Student: The target is an AbrB/MazE/SpoVT family DNA-binding domain-containing protein from the TACK group, possibly just one domain of it: MREIPVRKVEKTIRIPKDINEKIKALGLKKEIKYMRKELIDCPLYKREVSPIYCLVCPYFLRRIKGVIHCKYDG

The starting nanobody, numbered sequentially along its chain: QVQLVESGGGLVQAGDSLRLACAASGITSSIDFMGWFRQAPGKEREYIARILIGSGRAYYADSVKGRYTISRDNAKNTAYLQMNSLKPEDTANYYCAAVVIDEDDTSLDLEYYWGQGTQVTVSS

Predicted starting complex, target first:
Amino acid sequence: MREIPVRKVEKTIRIPKDINEKIKALGLKKEIKYMRKELIDCPLYKREVSPIYCLVCPYFLRRIKGVIHCKYDG
Amino acid sequence: QVQLVESGGGLVQAGDSLRLACAASGITSSIDFMGWFRQAPGKEREYIARILIGSGRAYYADSVKGRYTISRDNAKNTAYLQMNSLKPEDTANYYCAAVVIDEDDTSLDLEYYWGQGTQVTVSS
Repeated sequence: MREIPVRKVEKTIRIPKDINEKIKALGLKKEIKYMRKELIDCPLYKREVSPIYCLVCPYFLRRIKGVIHCKYDG
Repeated sequence: QVQLVESGGGLVQAGDSLRLACAASGITSSIDFMGWFRQAPGKEREYIARILIGSGRAYYADSVKGRYTISRDNAKNTAYLQMNSLKPEDTANYYCAAVVIDEDDTSLDLEYYWGQGTQVTVSS
């Protein structure tokens, strides 16, 4: 399990269309409002992404006190 | 804190229906929503449906919309997934999740609890 700190940023982070469509279909609009100005260093994508990706990610375990717990082990 | 047991999986023919159940136990009064994911052989787990426990409002991924119905029985702490018009492509291990949300004005905490899965196999 990895602990991935969430970083606050000053600008709204764009979400790819495919991720945004999953968020809309699953009605997760309330949850994403807390994450619009945040980034994480994602071990799966090997780059900075919004923690919104985690809401539809198979490796997401929890978000506690600004830390993502992720079970990706690659 | 929360334990989940899925049931109702099995081997069926294309066009058949199945109903999956996910029974929650433990500290169940804190559950905000329950959902279903599936994982087909060689593929990543897909989020397919969720239901808000308080309101009963349901949401679906486009891949299952119109064929699947999620419901809940709050007295039994159980969510159900009714799957109709099953196709061989629906063959997967189906996982239930229960989610506890803790939020304030500036932050949101999410805890996911997972079941062990129930296999659905749809033959052609």

All structures and binding outcomes here are computed predictions, not measurements.

What does D104N/D109Q do in the nanobody's CDR3?

Tutor: Predicted affinity is much lower, with no reliable pose. D104 only grazes target Y34, but D109 lies against target R63 and I64 and hydrogen-bonds to the K65 backbone. Longer, neutral glutamine may fit that spot badly. The starting design remains the template.

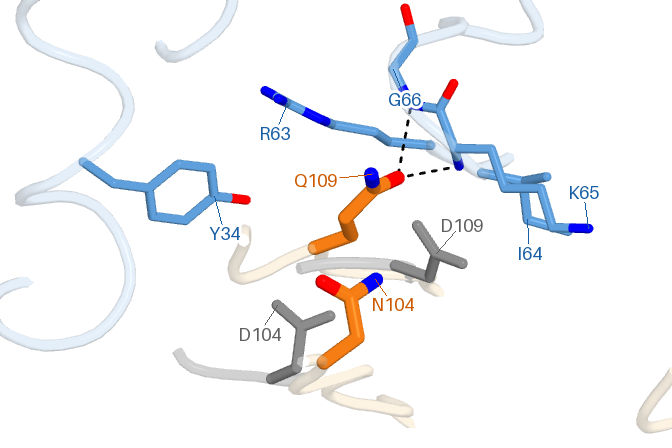
D109Q and D104N near target Y34 and R63 to G66, with old side chains gray, new ones orange and target residues blue. Throughout, dashed lines are the polar contacts of just the one model drawn; the text follows the consensus of the predictions, so the two can differ.

Student: What about R50L/S107V/D109S?

Tutor: This is a far poorer predicted binder, without a dependable pose. In CDR2, R50 hydrogen-bonds to the backbone of target L26 and G27, rests on L28 and forms a salt bridge with E31. Leucine cannot supply those polar bonds, though the two CDR3 changes may share the blame.

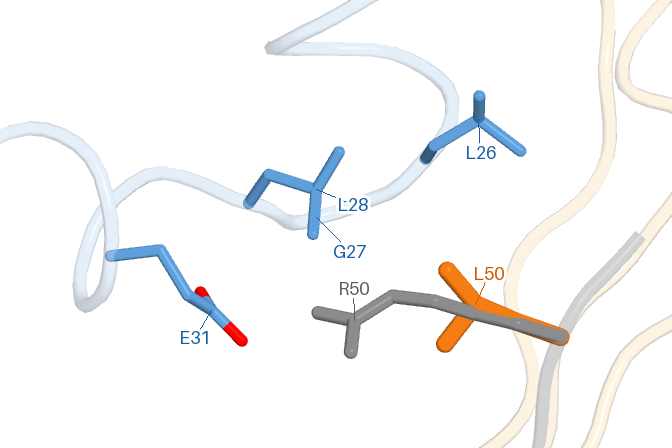
R50L, overlaid on the template's pose, near target L26, G27, L28 and E31.

Student: And R50Y/D104L/L108N?

Tutor: Predicted affinity is again much lower, and the pose is unresolved. Tyrosine lacks R50's charge for target E31. In CDR3, L108 lies against target Y34, an aromatic surface that polar asparagine probably suits less well.

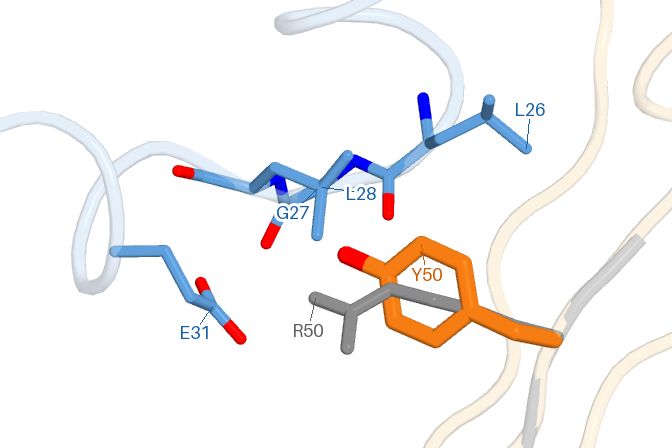
R50Y, overlaid on the template's pose, near target L26, G27, L28 and E31.

Student: How does L108I/D109Q/Y112I fare?

Tutor: It is a much poorer predicted binder and cannot be placed reliably. CDR3's Y112 sits against target F60 and L61 and pairs backbones with L61. Isoleucine removes that ring while D109 is also lost, so the mild change at 108 cannot be judged.

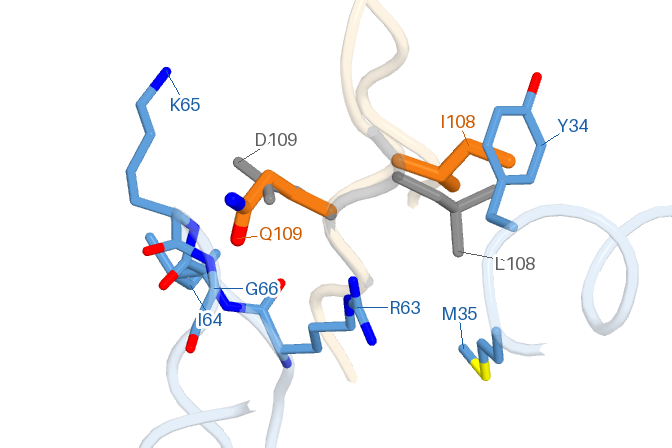
D109Q and L108I, overlaid on the template's pose, near target Y34, M35 and R63 to G66.

Student: What happens with D105R/T106S/S107D?

Tutor: Predicted affinity is much higher, and this becomes the template. All three CDR3 positions previously only brushed the target. Now D107 forms a salt bridge with target R63, despite the like charge of E38 nearby, and the S106 backbone hydrogen-bonds to target K8. R105 still just grazes target Y34.

In the framework, E44 reaches target P58 and W114 bonds to the L61 backbone. Binder E111 moves from target R62 to I64, and L110 leaves target F60. The new salt bridge is a plausible cause, but the changes come together.

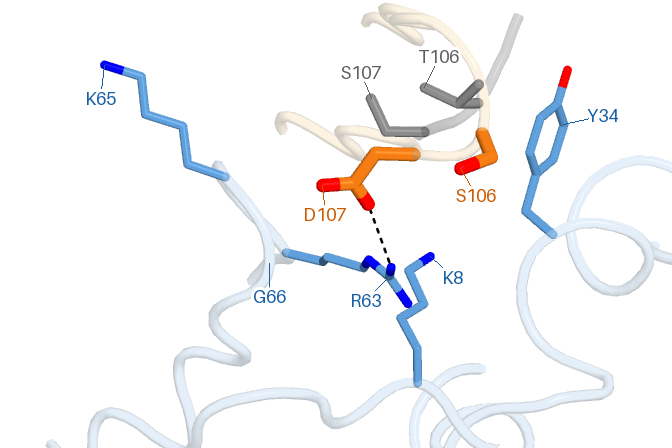
S107D and T106S near target K8, Y34, R63, K65 and G66.

Student: From there, S106W/D109E?

Tutor: The variant is a far poorer predicted binder. Bulky W106 has no lasting target contact, so the bond to K8 goes. E109 keeps aspartate's contacts with target I64 and K65, but the framework contacts just gained by E44 and W114 disappear.

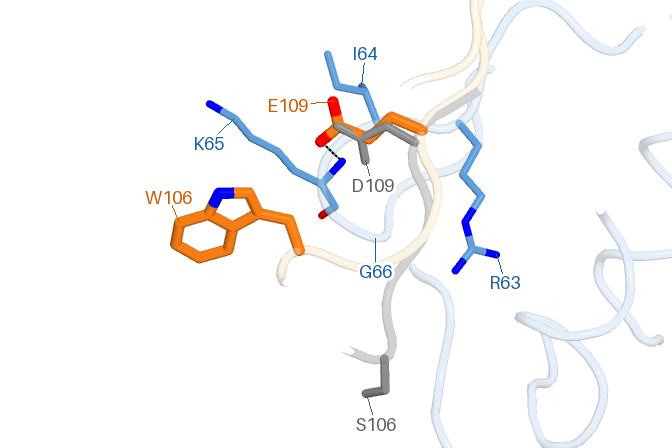
D109E and S106W near target R63, I64, K65 and G66.

Student: What about Y59F/L110V?

Tutor: Predicted affinity is lower. In CDR2, F59 covers target L26 and G27 as tyrosine did. V110 keeps the backbone pairing with target R63 and adds contact with F60. However, binder E111 swings back to target R62, and the E44 and W114 contacts go, which may outweigh the extra packing.

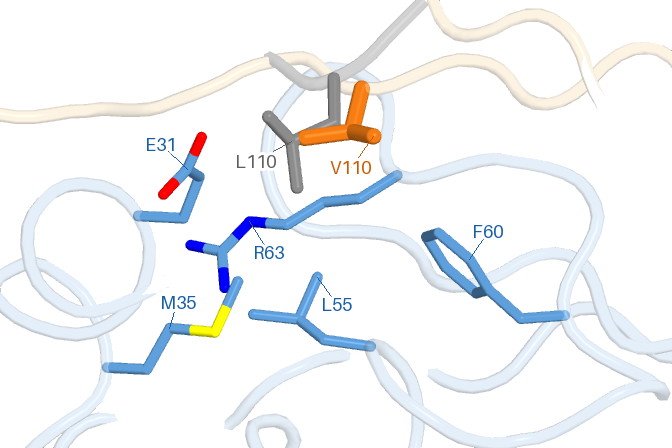
L110V near target E31, M35, L55, F60 and R63.

Student: And L52Y/E103D/L110I?

Tutor: That gives a much poorer predicted binder. CDR2's Y52 only skims target G27 and E31, while CDR3's D103 retains glutamate's hydrogen bond and packing with target Y34. Like valine, I110 reaches target F60 while W114 loses its bond. Branching near the backbone at 110 may disturb this stretch, but the contacts hardly explain so large a drop.

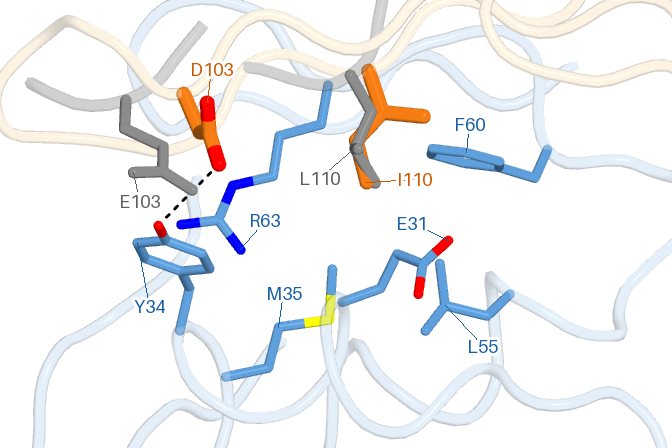
L110I and E103D near target E31, Y34, M35, L55, F60 and R63.

Student: What does L108S/D109S/Y112F do?

Tutor: Predicted affinity is far lower, with no trustworthy pose. In this template, L108 lies against target E31 and Y34, and Y112 against F60 and R62. Two serines remove much of the packing at 108 and 109, and phenylalanine drops a hydroxyl. Any of these could matter.

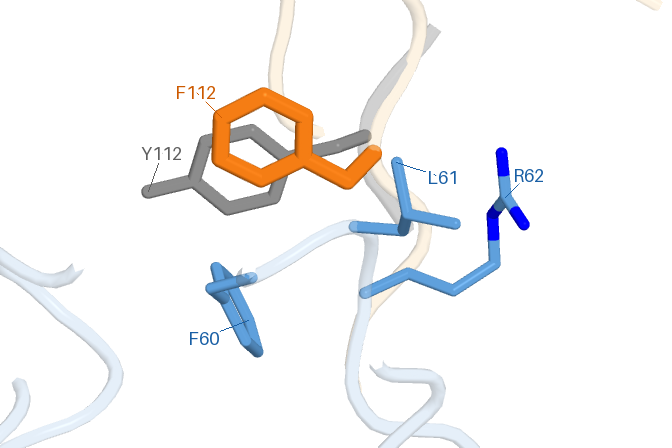
Y112F, overlaid on the template's pose, near target F60, L61 and R62.

Student: How about Y59H/D109V/E111W?

Tutor: It is a much poorer predicted binder, also without a settled pose. Histidine offers target L26 and G27 a smaller ring, and valine has no side-chain oxygen for the K65 backbone. Tryptophan may crowd target I64, where E111 rests. Two acids also vanish beside a basic stretch of the target.

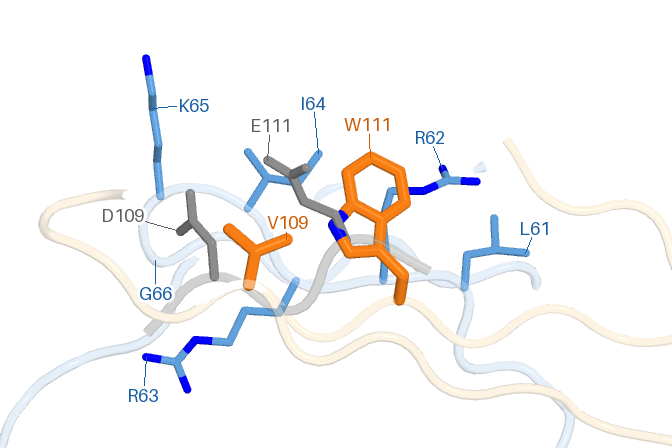
D109V and E111W near target L61 to G66.

Student: And R105Y/S106T/D107S?

Tutor: Predicted affinity is much lower. S107 cannot form the salt bridge with target R63, T106 loses the bond to K8, and Y105 finds no stable partner. With 106 and 107 back to their starting residues, the E44 and W114 contacts go too.

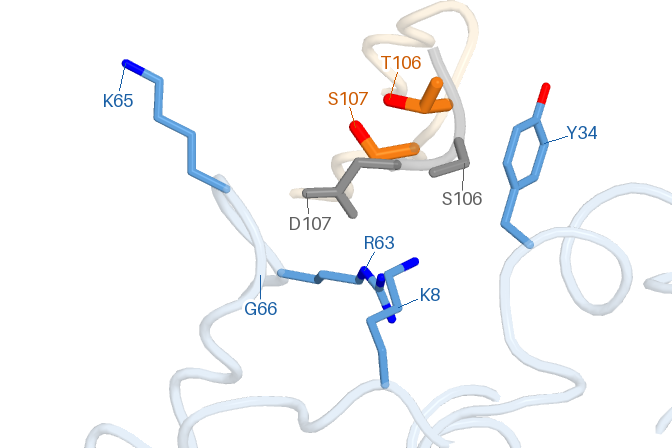
D107S and S106T near target K8, Y34, R63, K65 and G66.

Student: What comes of S106E/L110E?

Tutor: A far poorer predicted binder, with no reliable pose. Both original residues bond through their backbones, to target K8 and R63 respectively. But side chain 110 sits near target M35, L55 and acidic E31, probably an unwelcoming place for a negative charge.

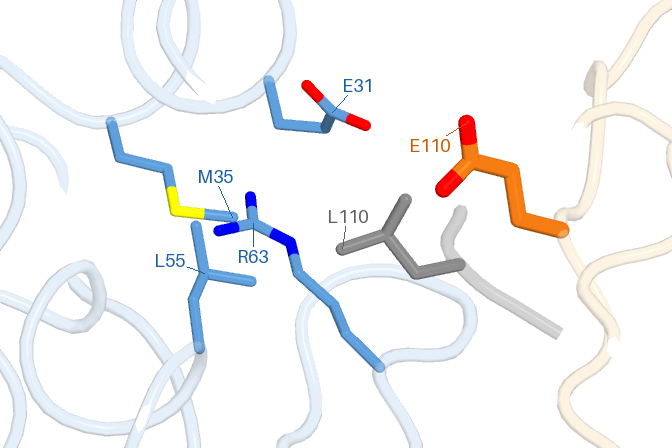
L110E, overlaid on the template's pose, near target E31, M35, L55 and R63.

Student: What about E103L/S106N?

Tutor: Predicted affinity is far lower, and the pose is uncertain. Leucine might still touch target Y34 but cannot replace E103's hydrogen bond to it. Asparagine could also alter the loop beside target K8.

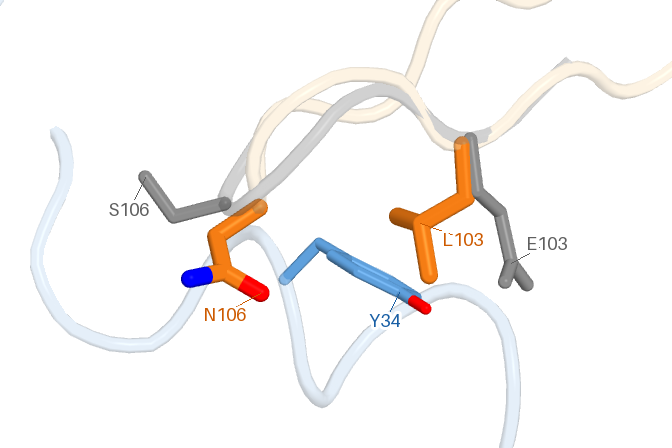
E103L and S106N, overlaid on the template's pose, near target Y34.

Student: And Y59H/E103R/L108F?

Tutor: Predicted affinity is about the same, so the template stays. The pose shifts: R103 trades target Y34 for a salt bridge with E31, and F108 spreads across target E31, Y34, M35 and R63. H59 moves to target A25, and R50 exchanges its bond to G27 for one to A25. Gains and losses seem to balance, so the bond from 103 to Y34 appears replaceable.

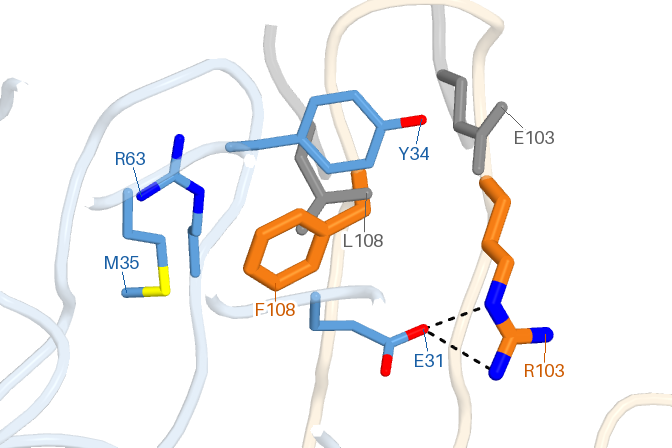
L108F and E103R near target E31, Y34, M35 and R63.

Student: How does R50Y/Y59R/D107S do?

Tutor: It is a much poorer predicted binder, in a shifted pose. Y50 lies along target A25 to G27 and bonds to the G27 backbone, while R59 barely reaches target K24 and A25. The salt bridges to target E31 and R63 both go, as does E103's hold on Y34, probably too much for the new packing to offset.

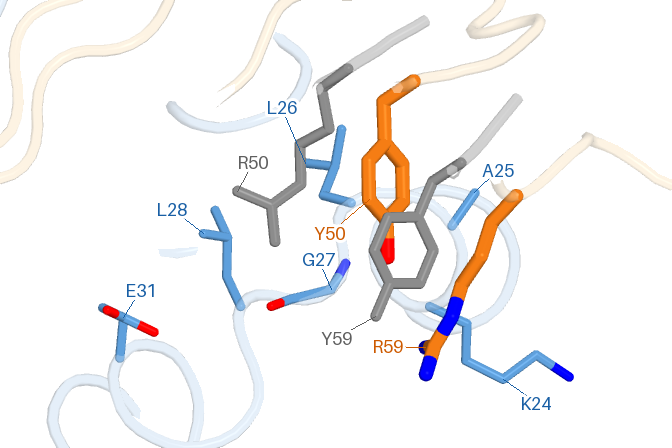
R50Y and Y59R near target K24 to L28 and E31.

Student: What about R105D/D107S?

Tutor: Predicted affinity is much lower. D105 makes no lasting contact, and S107 gives up the salt bridge with target R63. Only T106S now distinguishes this variant from the start, so that change alone does not reproduce the earlier gain. D107, R105 or both seem to be needed.

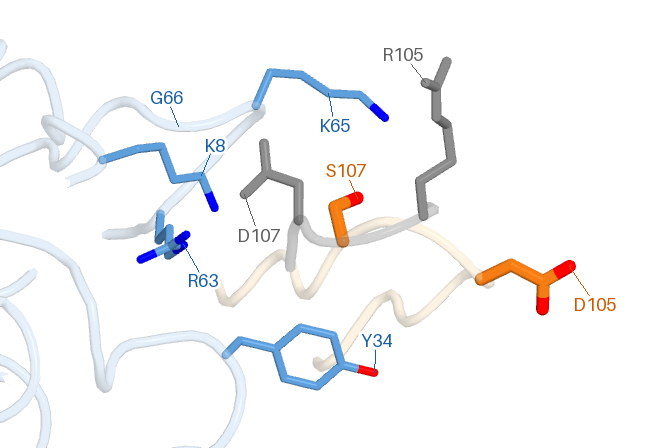
D107S and R105D near target K8, Y34, R63, K65 and G66.

Student: And I101S/Y112M?

Tutor: The result is a far poorer predicted binder with no dependable pose. CDR3's I101 only grazes target E31, though it might support the loop. Flexible methionine probably cannot match Y112's flat ring against target F60 and R62.

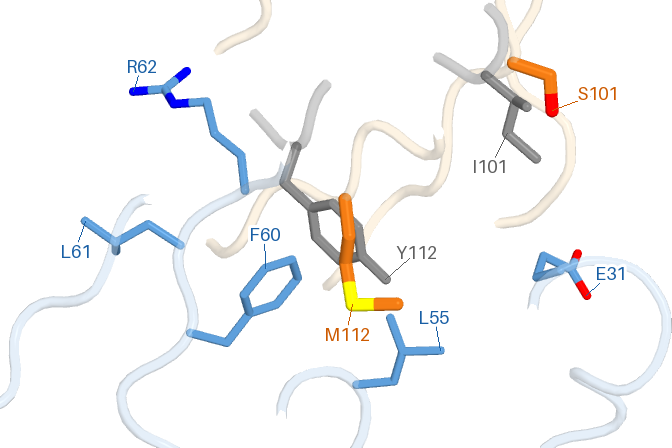
Y112M and I101S near target E31, L55, F60, L61 and R62.

Student: What does S106K/L108I do?

Tutor: Predicted affinity is much higher, making this the template. K106 keeps the backbone bond to target K8. I108 still lies against target E31 and Y34 and bonds to R63 through its backbone, while W114 adds packing on target L61. These small differences do not explain the size of the gain, and neither change can be credited alone.

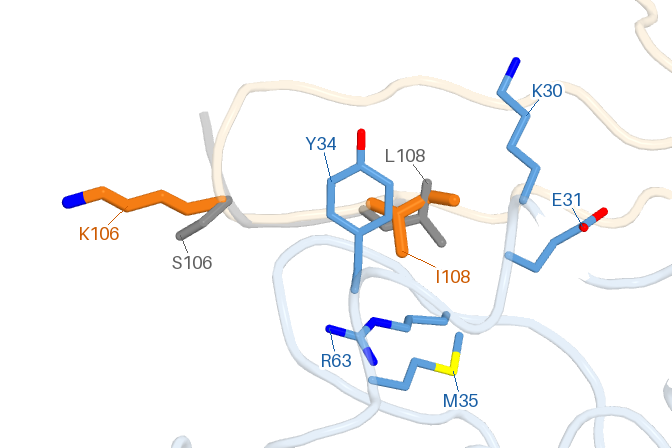
L108I and S106K near target K30, E31, Y34, M35 and R63.

Student: And E103L/K106Q/Y112F?

Tutor: Predicted affinity is far lower, without a reliable pose. In this template, E103 forms a salt bridge with target K30 as well as bonding to Y34, and leucine can do neither. Q106 loses a positive charge, and F112 a hydroxyl near target F60 and R62, so the cause is not isolated.

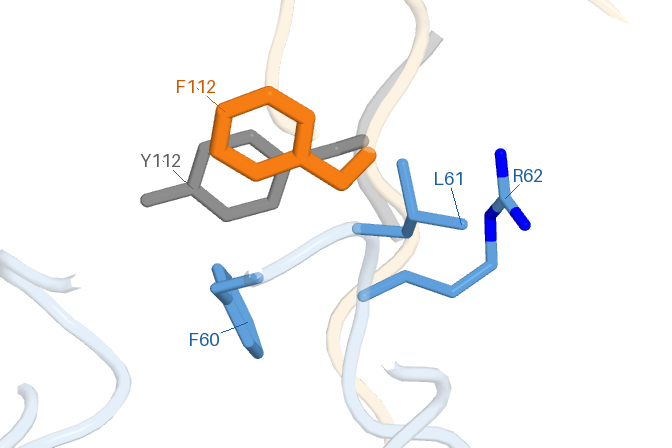
Y112F, overlaid on the template's pose, near target F60, L61 and R62.

Student: Which design is best overall?

Tutor: The one carrying D105R/T106K/S107D/L108I relative to the start. It is a far better predicted binder, with a confidently modelled interface: QVQLVESGGGLVQAGDSLRLACAASGITSSIDFMGWFRQAPGKEREYIARILIGSGRAYYADSVKGRYTISRDNAKNTAYLQMNSLKPEDTANYYCAAVVIDEDRKDIDLEYYWGQGTQVTVSS

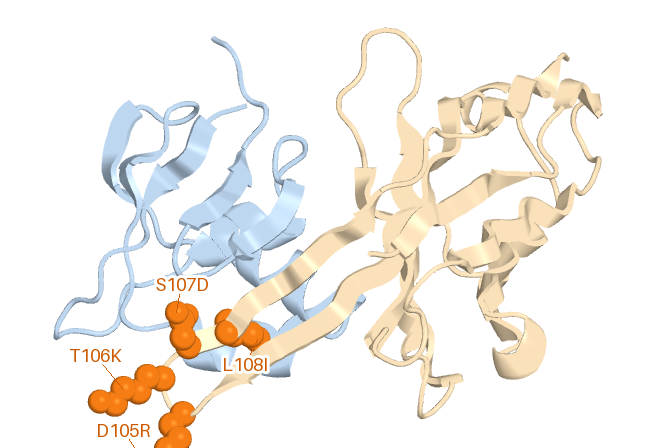
The whole final complex, with the target pale blue, the binder pale orange and side chains that differ from the start as orange spheres.

Student: So what does this target want from a binder?

Tutor: The predictions favor a CDR3 running along target F60 to K65, held by backbone bonds from binder 108, 110 and 112. They favor aspartate at 107 for target R63, aspartate at 109 for the K65 backbone, leucine at 110 and tyrosine at 112 against target F60 and R62. Position 108 suits a hydrophobic side chain against target Y34, best as isoleucine together with K106. Position 103 suits a long, charged one: glutamate for target K30 and Y34, or perhaps arginine for E31.

In CDR2, they favor R50 for target E31 and the nearby backbone, with Y59 over target L26 and G27. Framework E44, R45 and W114 hold target P58 to L61, and Y47 rests on target L26.

They disfavor replacing R50, D107, D109 or Y112, and putting small polar residues at 108, branched or acidic ones at 110, or leucine at 103. Since every variant combines changes, each of these preferences is an inference.